The target is a globin domain-containing protein from Lipomyces.

Target sequence: MAVADPITISLTTDEIALVQDSWAEATTPNAANGDEPATAIASILYNGLFSLHPELKELFDDINSQSASLGAVLGVAIGALSDIESITPALESLGKLHGRIPSVQPEHFDVVGKILIATLSDKFGEKWTLELQTPWVKVYAYVSGRIVASMLAVRDANV

Starting binder: NKNFDQAKKYALDFIKQVKGGKMNEYEVYVLKFIVRAAVAFMKSDEEKKELRKQLSELMKKEGASKELYDEIMDVIDEDYKEKKAKQ

The two are predicted to dock like this:
Amino acid sequence: MAVADPITISLTTDEIALVQDSWAEATTPNAANGDEPATAIASILYNGLFSLHPELKELFDDINSQSASLGAVLGVAIGALSDIESITPALESLGKLHGRIPSVQPEHFDVVGKILIATLSDKFGEKWTLELQTPWVKVYAYVSGRIVASMLAVRDANV
Amino acid sequence: NKNFDQAKKYALDFIKQVKGGKMNEYEVYVLKFIVRAAVAFMKSDEEKKELRKQLSELMKKEGASKELYDEIMDVIDEDYKEKKAKQ
């Protein structure tokens, strides 16, 4: 990522509402498994990631707690969309922590993003439109981009 | 204060999900992320008192170590103090 092209996000008020409302609907307790709904979505993301990158399973002591972690990060970031810059330093701190895990690569975040979009597309069916997908892609790109940029910056400094 | 209430809910839910005993380093980092977000949206001393009280009660109930408890309370206190100093 070039220094002259900082990671930014531009969402209208309607786009913020679309993402926040759809996340709220997707995380409404459906009682199917008894898990927290954000954690259940994150579990699907990790299971999809491990299907494509099985070598990553060994990094996880407890996938349930890691799914809770990912679900919480997503939920907090989505809830903060109207003032996302206020949590950007915290996202960068998470990126630095990931930089200490050399087997984690930027492509893994891209895979998770694709699975997230596919999961939401499946949950919403015909209600999943380009108008809804576009802001979701922007949100995930911002969150993951801040984490990845910080992750890579720490690794480059240690080389 | 919708953003604060949501961040607080995520913090409480996360503590319940990770279960008592010792969080690993990654989980501690995530809890601190959530708590920092809650403080970032905090608008009043009353919200600080509310966050501290609810987290304190839940962490004690779930058997969090004194070290983890002190670390989270320090995050709340120091971030809020810095935020007020910038106003």

All structures and outcomes here were computed, and none rests on a binding measurement.

## Variant 1

The binder changes N3->L/F14->Y scored below the parent, the best design so far, which at this point was the starting binder. Both lay in the first helix. L3, like N3, only grazed the target around G79 and S82. Y14 kept the ring's packing against target A68 and S69 and added a hydrogen bond to S69. These contacts did not explain the decline.

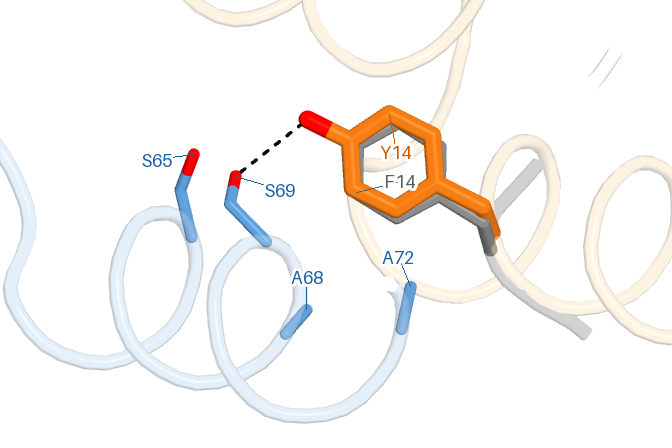
F14->Y beside target S65, A68, S69 and A72, with the old side chain gray, the new one orange and target residues blue. The close-ups each come from a single predicted structure, whose polar contacts are dashed; some don't hold up in repeat predictions, and the text doesn't count them.

## Variant 2

With Y26->F/E27->K/Y29->W, predicted affinity decreased sharply, and no reliable binding arrangement emerged. In the parent's second helix, Y26 packed against target Q66, L97 and H98 and hydrogen-bonded to H98. E27 bonded to target S65, and Y29 lay against S93 and L97. Removing a hydroxyl, reversing a charge or enlarging a ring could each have contributed.

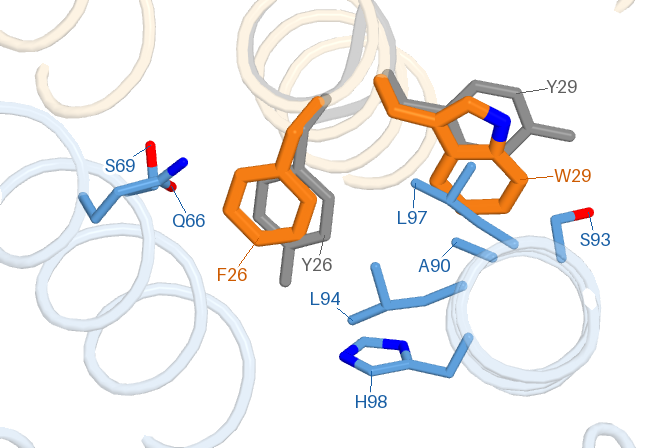
Y26->F and Y29->W near target Q66, S93, L97 and H98.

## Variant 3

K2->E/A40->N was far inferior by the score. Binder position 2 had no lasting target contact in either form, and N40 merely brushed target D83 and S86, much as A40 had brushed S86. Elsewhere, binder Y26 lost its hydrogen bond to H98, which may have mattered, although the local contacts gave no reason for that loss.

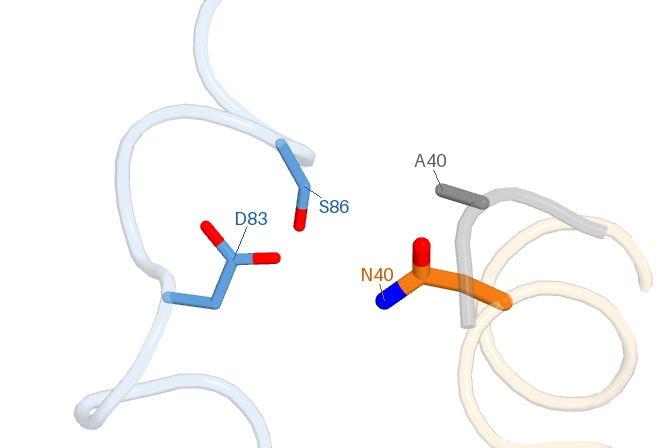
A40->N beside target D83 and S86.

## Variant 4

The pair F14->L/I34->S scored far below the parent and could not be placed confidently on the target. F14 had covered target A68 and S69, and I34 had packed against A72 and V76. Small target side chains leave room that larger binder groups can fill, so shrinking both residues, and making one polar, probably weakened the packing.

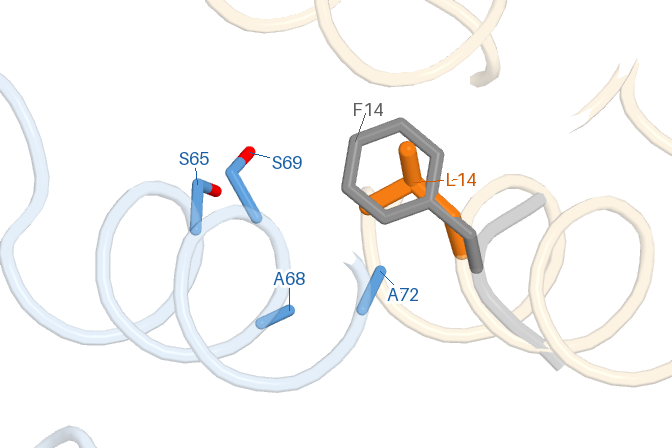
F14->L with target S65, A68, S69 and A72.

## Variant 5

Predicted affinity decreased steeply for N3->D/E25->W/A40->V, whose placement was uncertain. Binder N3 and A40 had made only glancing contacts, whereas E25 had packed against target L97 and formed a salt bridge with R100. Tryptophan cannot supply that charge pairing and needs much more room, but any of the three changes might have been responsible.

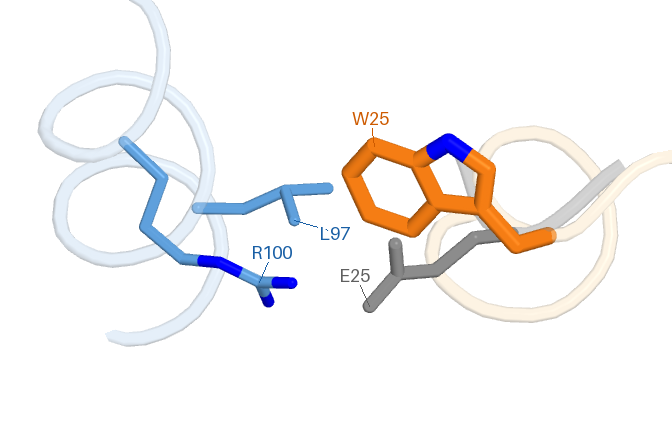
E25->W near target L97 and R100, with the variant overlaid on the parent's pose.

## Variant 6

N24->T/V30->L scored well below the parent, with no dependable model of the complex. N24, in the binder loop before the second helix, had no persistent target contact, while V30 rested against target S69. The longer leucine may have crowded that spot, or threonine may have disturbed the entry into the helix.

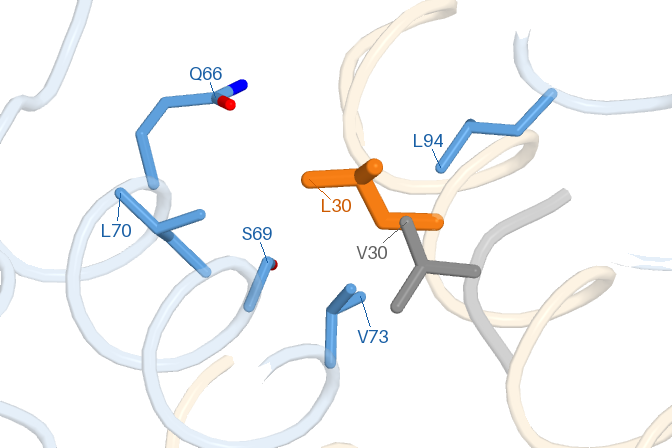
V30->L among target Q66, S69, L70, V73 and L94.

## Variant 7

Shortening two acidic side chains, E25->D/E27->D, gave a design inferior by the score. Binder D27 preserved the hydrogen bond to target S65, but D25 lost both the packing on L97 and the salt bridge to R100. Aspartate has the same charge as glutamate with one less methylene, so reach was a plausible limitation at position 25.

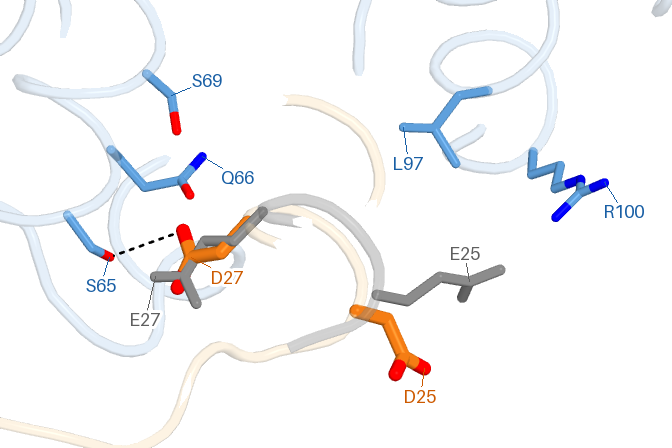
E25->D and E27->D with target S65, Q66, S69, L97 and R100.

## Variant 8

F14->Y/E25->D left predicted affinity essentially unchanged. Binder Y14 again added a hydrogen bond to target S69, and D25 again lost hold of L97 and R100. Meanwhile, binder Y29 gained a hydrogen bond to R100 and A40 settled against S86. The gains may have offset the loss, suggesting that the salt bridge was replaceable.

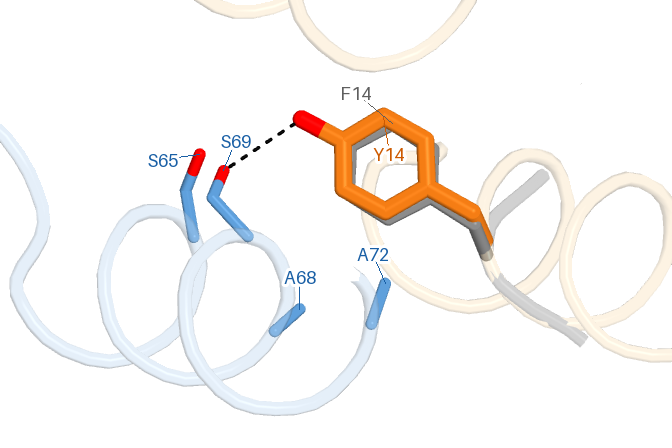
F14->Y facing target S65, A68, S69 and A72.

## Variant 9

Three aromatic changes, Y10->W/F33->Y/F41->W, scored far below the parent and left the binding mode unresolved. Binder Y10 had hydrogen-bonded to target W23 and packed against A72, G75 and V76. F33 had occupied a hydrophobic patch formed by target V73, V76, I87, A90, L91 and L94, and F41 had lain against A80. Each replacement was larger, and the group may have exceeded the available space.

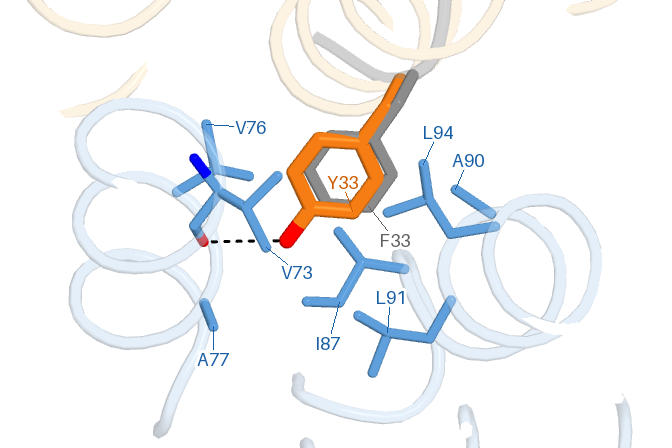
F33->Y among target V73, V76, I87, A90, L91 and L94.

## Variant 10

Y26->S/V30->K brought a large decrease in predicted affinity, and no convincing pose was found. Serine retains a hydroxyl but lacks the ring and reach with which binder Y26 had engaged target Q66, L97 and H98. Lysine introduced a long, charged side chain where compact V30 had met target S69. Either could have disrupted the fit.

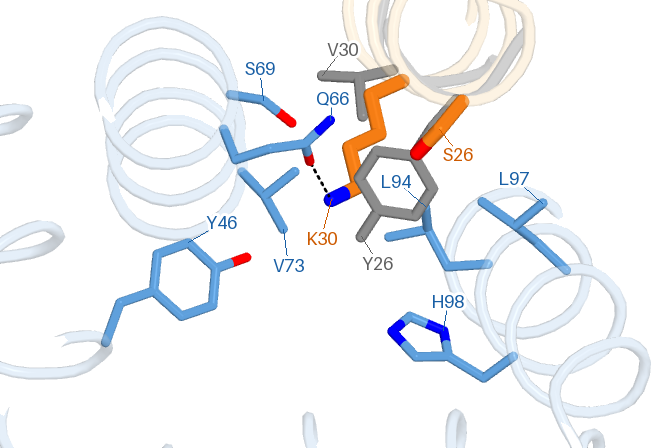
Y26->S and V30->K near target Q66, S69, L94, L97 and H98.

## Variant 11

By the score, Y29->F/F33->Y was greatly inferior, and its position on the target was uncertain. Phenylalanine kept the ring that binder Y29 had laid against target S93 and L97, whereas tyrosine added a hydroxyl at the hydrophobic patch around F33. Burying a hydroxyl without a partner is costly, which would fit both variants containing F33->Y, though neither tested it alone.

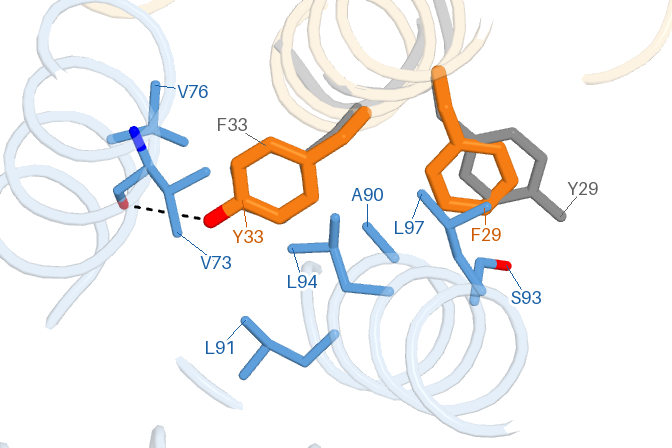
Y29->F and F33->Y against target V73, V76, A90, L91, S93, L94 and L97.

## Variant 12

F14->T/A37->M/F41->L also scored far below the parent, without a trustworthy pose. The changes removed the binder rings lying on target A68 and S69 and on A80, and lengthened A37, which had only skimmed V76 and I87. Lost packing at position 14 would agree with variant 4, but crowding by methionine was also possible.

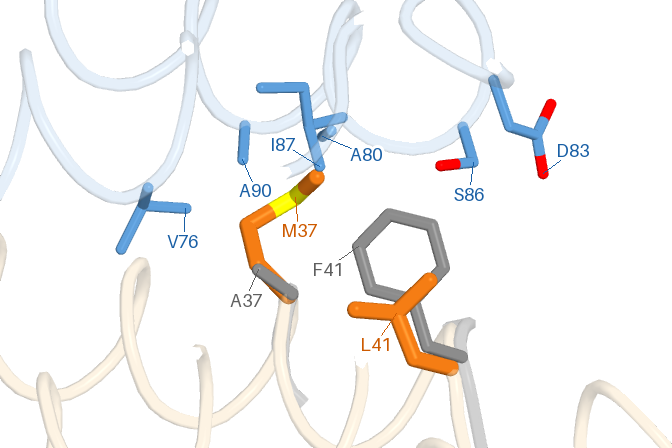
A37->M and F41->L near target V76, A80, D83, S86 and I87, superimposed on the parent's pose.

## Variant 13

With Q6->N/F14->Y/E27->D, predicted affinity increased greatly, and this variant became the parent. Binder Q6 had scarcely reached target G79, but the shorter N6 hydrogen-bonded to the backbone of G75. Glycine has no side chain to shield its backbone from such a partner. Y14 added its bond to target S69, while D27 gave up the bond to S65 and retained only light contacts.

The two new bonds plausibly helped. However, F14->Y and E27->D had each appeared earlier without a net gain, and Q6->N was never tested alone, so no single change could be credited.

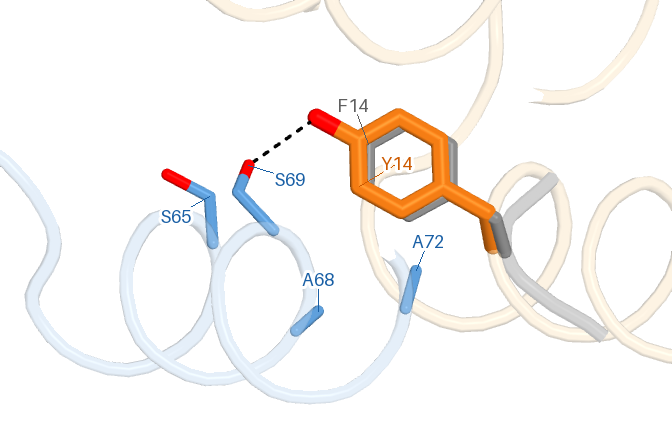
F14->Y alongside target S65, A68, S69 and A72.

## Variant 14

N3->D/Y14->F/E25->P scored far below the new parent. Binder D3 remained on the fringe of target G79 and S82. F14 kept the packing but lost the hydrogen bond to S69, and P25 lost the salt bridge to R100. Binder Y29 gained packing on target S93, which apparently did not make up for the two missing polar interactions.

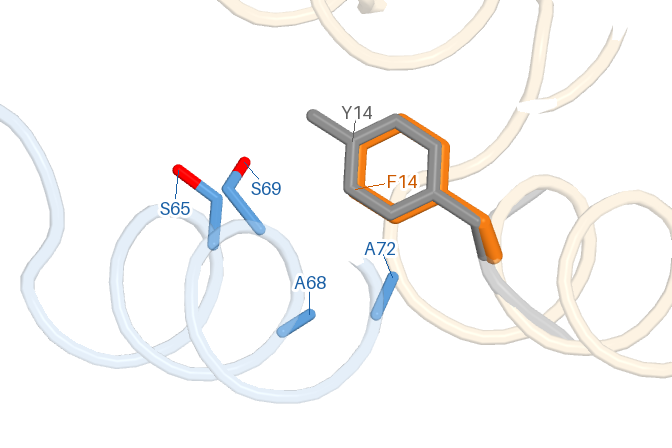
Y14->F beside target S65, A68, S69 and A72.

## Variant 15

K2->P/F41->Q was superior by the score, and both changes were carried forward. P2, like K2, made no stable target contact. In the parent, binder F41 packed against target A80 and D83, and Q41 traded this for a hydrogen bond to S86. Binder N3 also gained a bond to S82, and A37 packed against I87. An amide may have suited this polar edge better than a ring, though proline could have contributed indirectly.

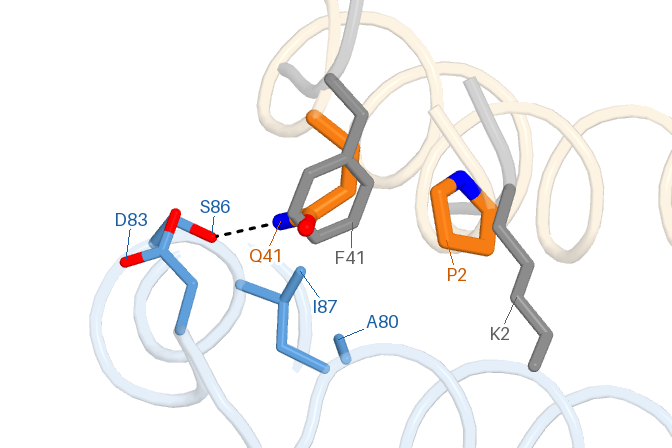
K2->P and F41->Q, with target A80, D83, S86 and I87.

## Variant 16

Y29->G/K49->A scored above the parent and replaced it. Binder Y29 had packed against target L97, which G29 hardly touched. Position 49, in the binder's third helix, had no sustained target contact before or after. The contacts did not explain the gain, but the ring at 29 was evidently dispensable in this design.

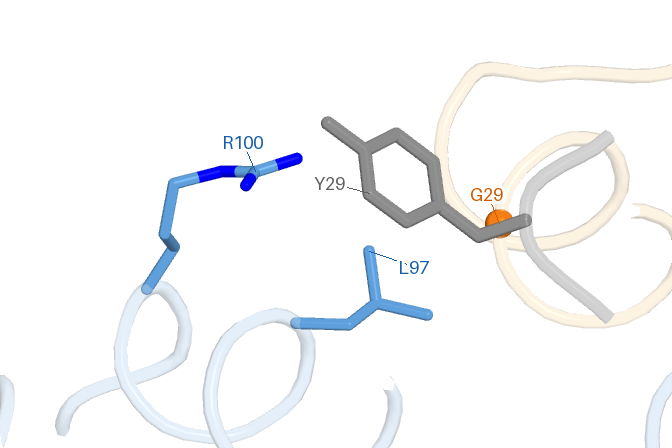
Y29->G near target L97 and R100.

## What the predictions favor

Variant 16 was the best design overall. It carried K2->P/Q6->N/F14->Y/E27->D/Y29->G/F41->Q/K49->A, scored far above the starting binder and had a confidently predicted interface.

Final binder: NPNFDNAKKYALDYIKQVKGGKMNEYDVGVLKFIVRAAVAQMKSDEEKAELRKQLSELMKKEGASKELYDEIMDVIDEDYKEKKAKQ

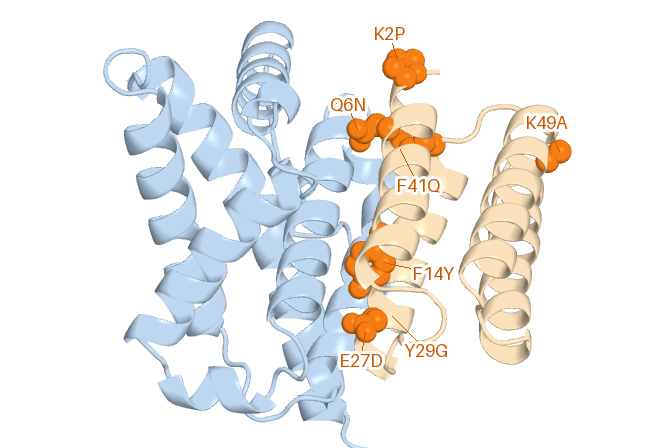
The final complex, with the target pale blue, the binder pale orange and side chains that differ from the start as orange spheres.

The predictions favored a hydrophobic center on the binder's second helix: phenylalanine at 33 against target V73, V76, A90, L91 and L94, isoleucine at 34 against A72 and V76, and compact residues at 30 and 37. Around it, binder tyrosines 10, 14 and 26 combined ring packing with hydrogen bonds to target W23, S69 and H98, respectively.

Toward the edges, the favored design used binder amides: N3 to target S82, N6 to the G75 backbone, Q17 to T39 and Q41 to S86. Glutamate at binder position 25 reached target R100 where aspartate did not, and position 29 needed no large side chain.

The predictions argued against adding a hydroxyl at 33, lengthening 30, making 34 small and polar, removing the ring at 14 or replacing the tyrosine at 26. Because every variant combined several changes, these preferences remain inferences about individual positions.